The surface this antibody covered was mostly helical and rich in positive charge. One stretch, near the target's N terminus, presented arginines beside a tyrosine and an isoleucine. Another, further along the chain, ran from small polar side chains through a tyrosine to more lysine and arginine. The target was a bacterial RNA polymerase sigma-70 subunit, or possibly one domain of it.

Its sequence was: MPRSQYIREQKQRREEIRAYHDDQDHTWPETARHYGTTESNVKQLAYRARKERAREAEEAAKGPTLFDIDLDEVS

The starting antibody Fv was: VH: EVQLVQSGAEVKKPGESLRISCKGSGYSFTSDFISWVRQMPGKGLEWMGRIDPSDSDTNYSPSFQGHVTLSADKSISTAYLQWSSLKASDTAIYYCARPGDDWSGGFDSWGQGTLVTVSS VL: DIQMTQSPSSLSASVGDRVTITCRASQSVGYELNWYQQKPGKAPKLLIYADFILQSGVPSRFSGRLSGTDFTLTISSLQPEDFATYYCQQTQFDPSTFGQGTKVEIK

Every structure and binding outcome you will meet here was computed, and none was measured. I'll mark the binder's heavy and light chain residues HC and LC and leave target residues unprefixed, numbering sequentially along each chain rather than by an antibody scheme. Each trial began from the baseline, meaning the best design up to that point.

Trial 1 combined HC D101F and HC G105N in CDR-H3 with LC Y31I in CDR-L1 and LC D94A in CDR-L3. Predicted binding went sharply downward. HC D101 had formed a salt bridge with K51, LC Y31 had touched M1, R3 and Y6, and LC D94 had engaged S40, N41 and Q44. The mutant could not be placed reliably on the target, so its contacts offered no explanation.

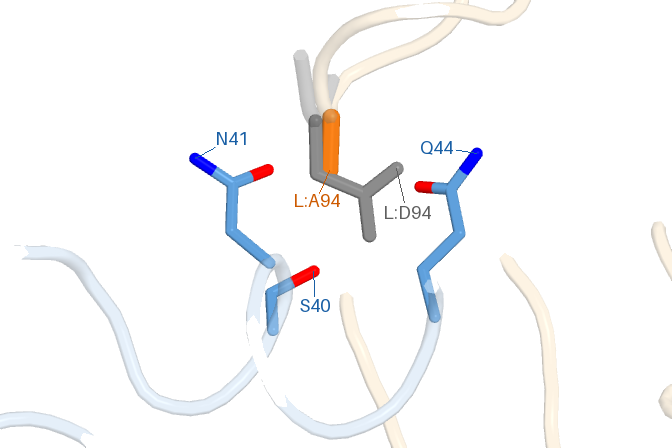
LC D94A is shown near S40, N41 and Q44, with the old side chain gray, the new one orange and target residues blue. In every panel, a dashed line is a polar contact in that particular model; the description keeps to bonds found in a majority of the models.

Trial 2, LC T91Q in CDR-L3, was predicted to make the binder less potent. The position's backbone hydrogen bond moved from R48 to Q44, and the whole pose shifted. Despite new contacts elsewhere, HC P99 left Y47 and LC D51 lost its salt bridge with R3. Perhaps the longer glutamine did not fit the original arrangement.

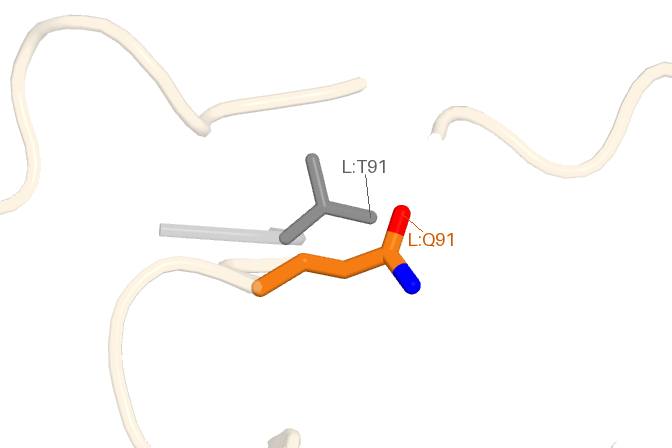
LC T91Q is shown, with no target residue near enough to draw.

Trial 3 brought together HC F33W in CDR-H1, HC D102P and HC W103L in CDR-H3, and LC F52D in CDR-L2. Per the model, they probably enhanced recognition greatly, and all four entered the baseline. HC W33 kept the phenylalanine's contacts with Q44 and Y47 and also reached K43. Where HC D102 had lacked a steady partner, proline lay against R48, K51 and E52, with a backbone hydrogen bond to R48. HC L103 gave up Y6 and R14 but retained I7 and R48, while LC D52 formed a salt bridge with R3 as LC D51 lost its own. HC D101 also switched from K51 to R55. Broader packing and a stiffer loop may have helped, though no single mutation could be credited.

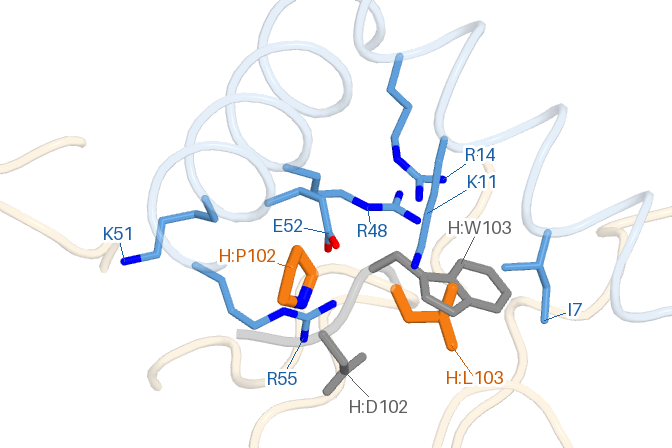
HC W103L and HC D102P are shown with I7, K11, R14, R48, K51, E52 and R55.

In trial 4, HC S104W in CDR-H3, the direction of predicted binding was downward. Serine had only grazed R48, whereas tryptophan rested on I7. But HC D32 lost its hydrogen bond to Y47, HC W33 left K43, and HC R50 released the backbone of S40. The bulky ring seemed to gain its contact at the expense of others.

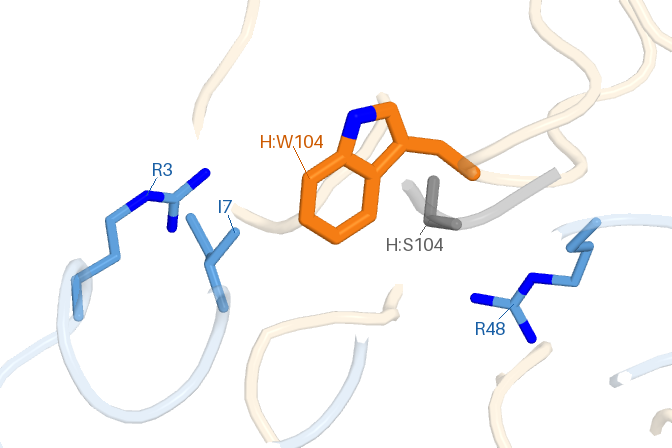
HC S104W appears with R3, I7 and R48.

Trial 5, HC D57G in CDR-H2, gave a binder expected to be less potent than the baseline. The salt bridge with K43 disappeared, as did the hydrogen bonds from HC R50 to S40, although LC D51 regained R3. Losing the charge pair was a plausible cause, and glycine may also have loosened the loop.

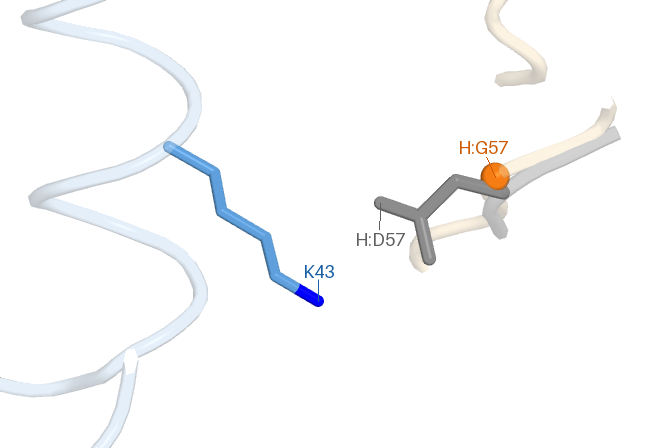
HC D57G is shown beside K43.

Trial 6 made HC R50V in the same loop and, per the model, probably left recognition intact. Valine could not replace the arginine's hydrogen bonds to S40, and LC D94 also lost its bond to that serine while gaining packing on Q44. Those bonds thus looked dispensable, which pointed back toward K43 in the previous trial. Like any tie, this one left the baseline unchanged.

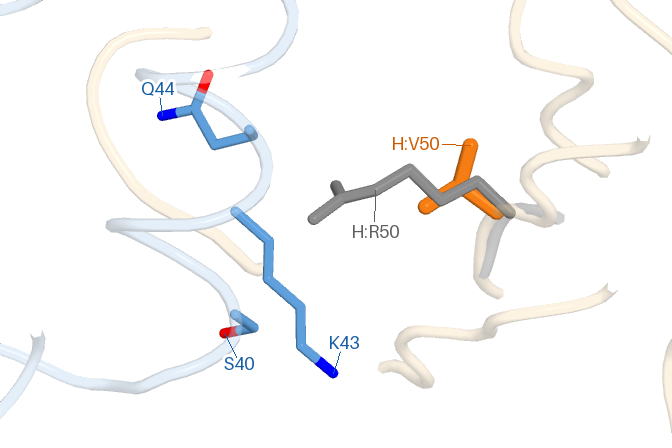
HC R50V is shown with S40, K43 and Q44.

Trial 7, LC Q92N in CDR-L3, moved predicted binding in neither direction. Both residues made a backbone hydrogen bond with Q44, a contact that apparently did not depend on the length of the side chain.

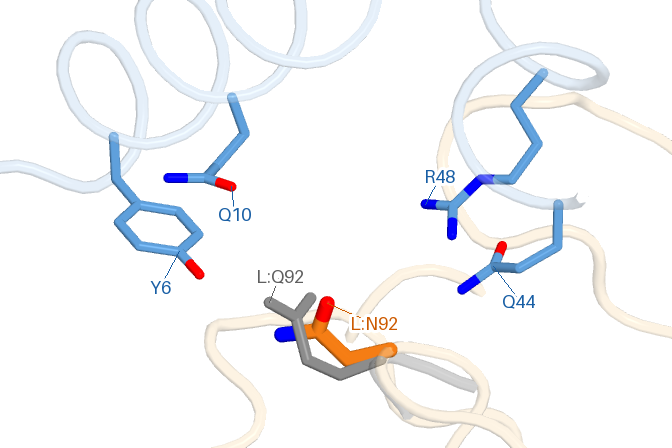
LC Q92N appears with Y6, Q10, Q44 and R48.

Trial 8, HC G105I in CDR-H3, was predicted to render the binder more potent and was carried forward. Glycine had made no lasting contact, but isoleucine nestled against Q44 and R48, and LC D94 gained a hydrogen bond to Q44. Backbone hydrogen bonds involving HC W33, LC T91 and LC Q92 were lost. Remember that glutamine and arginine have hydrocarbon stems beneath their polar tips; covering those may have outweighed the losses.

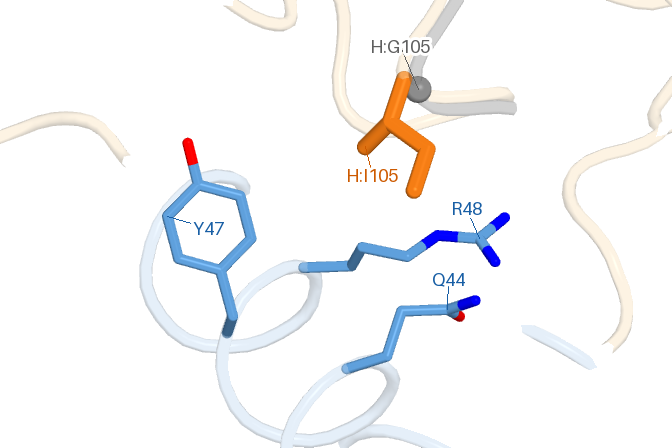
HC G105I is shown with Q44, Y47 and R48.

Trial 9 combined HC S31N and HC D32T in CDR-H1 with HC D101S and LC Y31F. In the model, the set probably impaired recognition severely. HC N31 and LC F31 preserved their predecessors' contacts. HC T32, however, lost the hydrogen bond to Y47 and the salt bridge with K51, HC S101 lost the bridge with R55, and LC E32 let go of R14. Removing acids from a basic surface was a likely cost, but this trial could not apportion it.

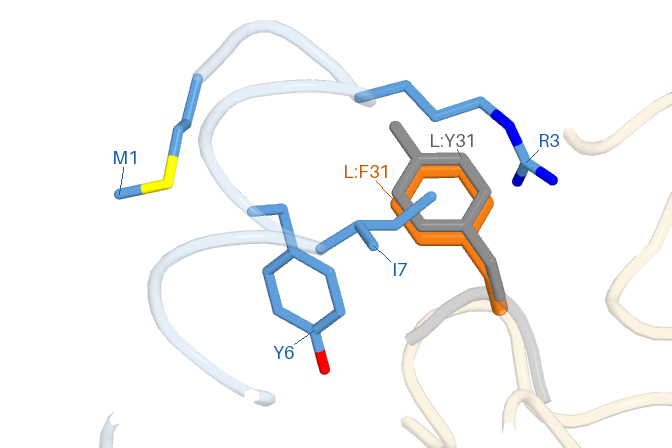
LC Y31F is shown with M1, R3, Y6 and I7.

Trial 10, LC E32D in CDR-L1, sent predicted binding upward and joined the baseline. Glutamate had paired with both R14 and R48, while aspartate paired only with R48. The contacts alone did not explain the gain, though a shorter side chain may have fitted more comfortably.

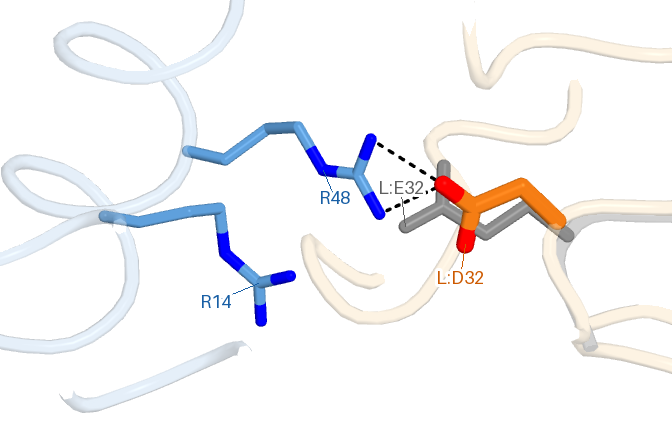
LC E32D appears with R14 and R48.

Trial 11 made HC D101S alone, and the binder was computed to be about equally potent. The salt bridge with R55 vanished with nothing in its place, so it apparently contributed little. That suggested the drop in trial 9 came from the other mutations or from their combination.

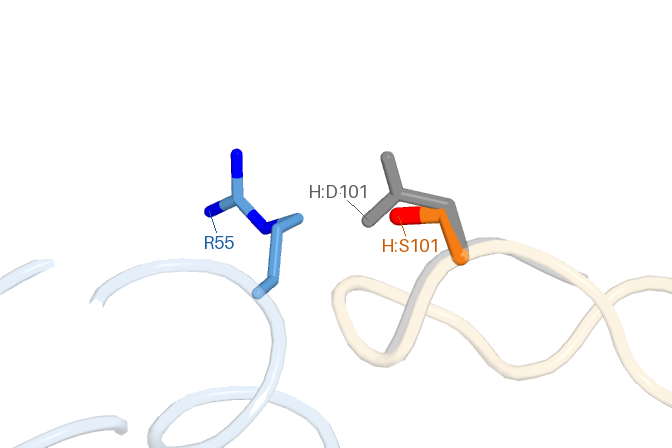
HC D101S is shown beside R55.

Trial 12 joined HC D57P, HC S104V, LC Y31H and the reversion LC D32E. Per the model, recognition probably suffered badly. HC P57 lost the bridge with K43, and LC H31 kept Y6 but not R3. HC V104 still only brushed R48, and LC E32 still paired with it. Elsewhere, despite some new contacts, HC D32 lost both Y47 and K51. Earlier trials cast suspicion on HC position 57 and LC position 32, but neither was isolated here.

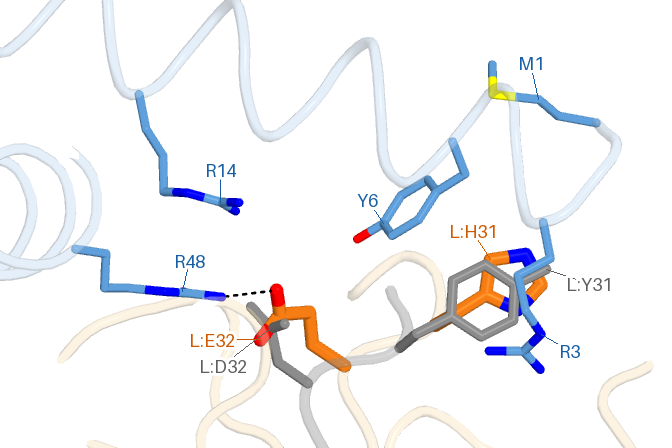
LC Y31H and LC D32E are shown with M1, R3, Y6, R14 and R48.

Trial 13 comprised HC R50M, HC D101W, HC L103N and LC Y31L. Predicted binding fell steeply. The replaced residues had touched S40, R55, R48, R3 and Y6, spanning both stretches of the site. No trustworthy arrangement of the new complex emerged, so the cause remained open.

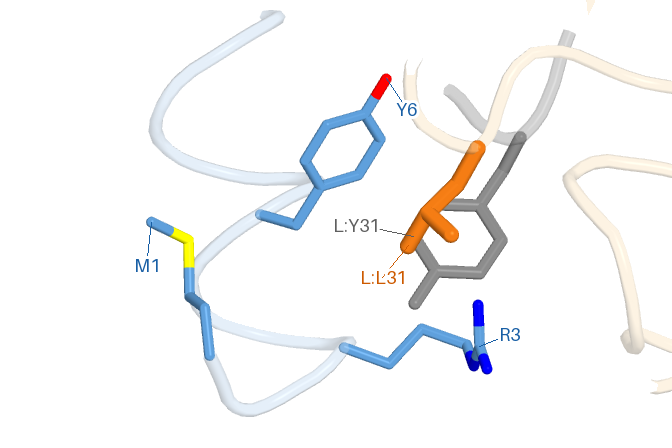
LC Y31L appears with M1, R3 and Y6.

Trial 14, LC D32N, was expected to leave the binder about as potent as the baseline. The salt bridge with R48 became a hydrogen bond. Asparagine is close to aspartate in size but neutral, so charge seemed unnecessary here.

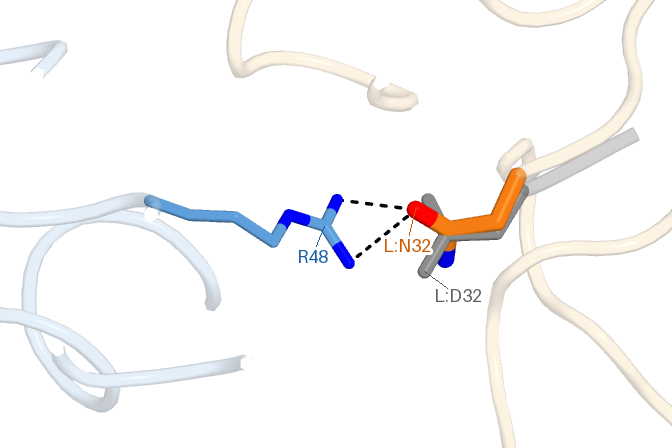
LC D32N is shown beside R48.

Trial 15 combined HC W33Y, HC D101E, HC P102T and LC D94Y, which by the model's account probably weakened recognition a great deal. HC Y33 held Y47 but lost K43 and Q44, and HC E101 had no steady partner. HC T102 touched K51 and hydrogen-bonded to R55, but gave up R48 and E52. LC Y94 lost the aspartate's hydrogen bonds to S40 and Q44. Thinner packing along this helix may have mattered, although the mutations could not be judged separately.

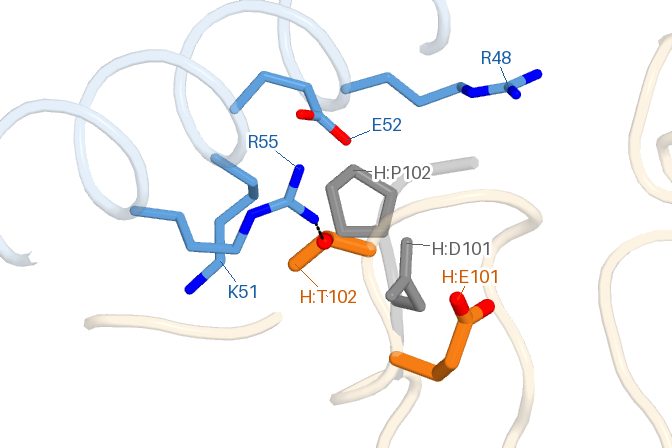
HC P102T and HC D101E are shown with R48, K51, E52 and R55.

With trial 16, HC I105L, predicted binding stayed about level. Leucine covered Q44 and R48 and added Y47, while a backbone hydrogen bond with R48 passed from HC P102 to LC T91. Either branched hydrophobic residue seemed able to fill this space.

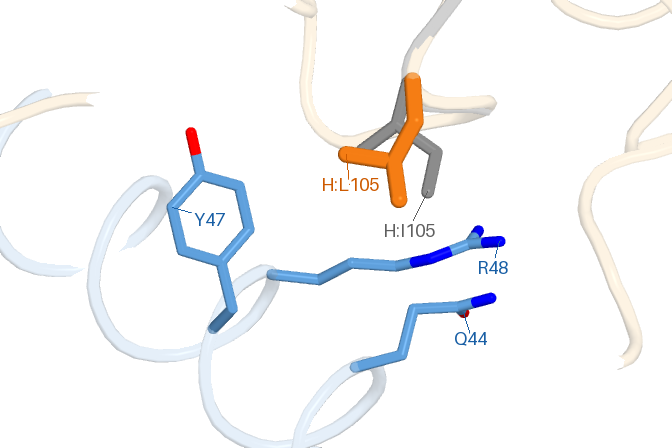
HC I105L appears with Q44, Y47 and R48.

Trial 17, LC D32T, left the binder's modelled potency essentially unchanged, even though threonine scarcely reached R48 and the salt bridge was gone. Aspartate, asparagine and threonine had now performed alike, and aspartate had beaten glutamate. Compactness looked like the common thread.

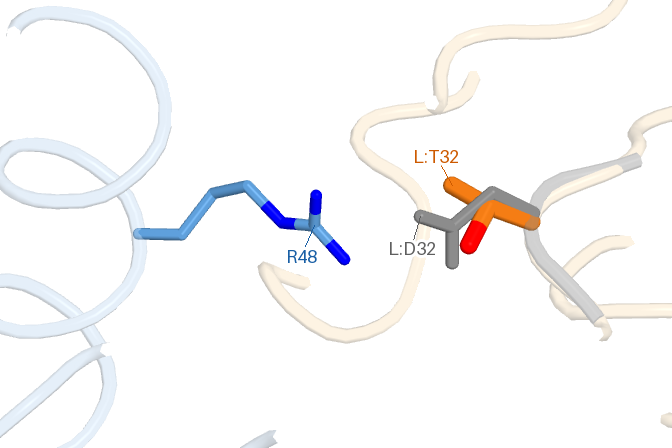
LC D32T is shown with R48.

Trial 18, LC I53D in CDR-L2, probably preserved recognition without improving it, according to the model. A glancing contact with R3 became a salt bridge. Neighbouring LC D52 already paired with that arginine, so a second acid may have had little to add.

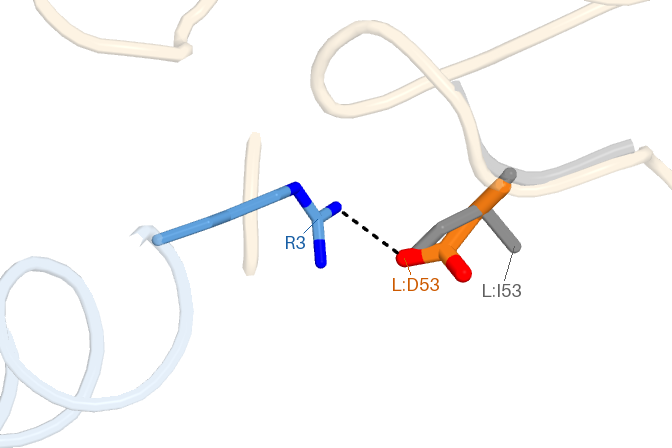
LC I53D is shown beside R3.

The best design overall was therefore the baseline established in trial 10. It carried HC F33W, HC D102P, HC W103L, HC G105I, LC E32D and LC F52D, had a confidently modelled interface, and was predicted to bind far better than the starting antibody.

Its sequence was: VH: EVQLVQSGAEVKKPGESLRISCKGSGYSFTSDWISWVRQMPGKGLEWMGRIDPSDSDTNYSPSFQGHVTLSADKSISTAYLQWSSLKASDTAIYYCARPGDPLSIGFDSWGQGTLVTVSS VL: DIQMTQSPSSLSASVGDRVTITCRASQSVGYDLNWYQQKPGKAPKLLIYADDILQSGVPSRFSGRLSGTDFTLTISSLQPEDFATYYCQQTQFDPSTFGQGTKVEIK

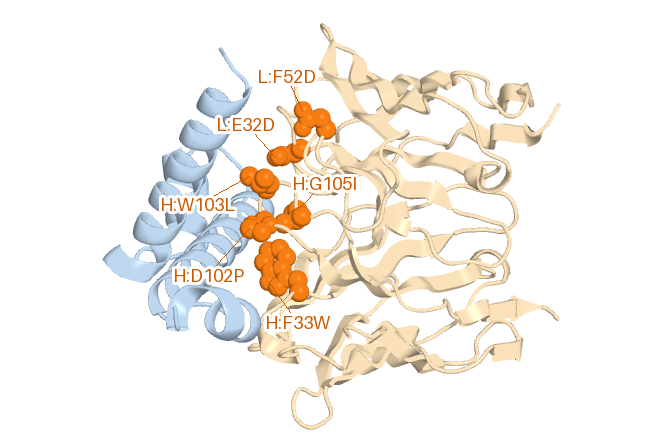
The whole final complex is shown with the target pale blue, the binder pale orange and the side chains that differ from the start as orange spheres.

So what did this target want from a binder? The predictions favored nonpolar packing along the helix from K43 to R55. The clearest case was isoleucine or leucine at HC 105, against Q44 and R48. Tryptophan at HC 33 and proline at HC 102 covered much of the rest, although they earned their places only as a group with HC L103 and LC D52, the acid facing R3. The predictions also favored aspartate at HC 57, opposite K43, and a short polar residue at LC 32, near R48. HC D32, LC Y31 and LC D94 looked prudent to keep, with the caution that they were changed only in combinations.

The things to avoid were a bulky tryptophan at HC 104, a longer glutamine at LC 91, glutamate at LC 32 and removal of the acid at HC 57. And although the surface was basic, salt bridges were not equally valuable: removing the one to R55 or adding another to R3 hardly moved predicted binding. The predictions favored side chains that fitted the available space, with negative charge at selected positions.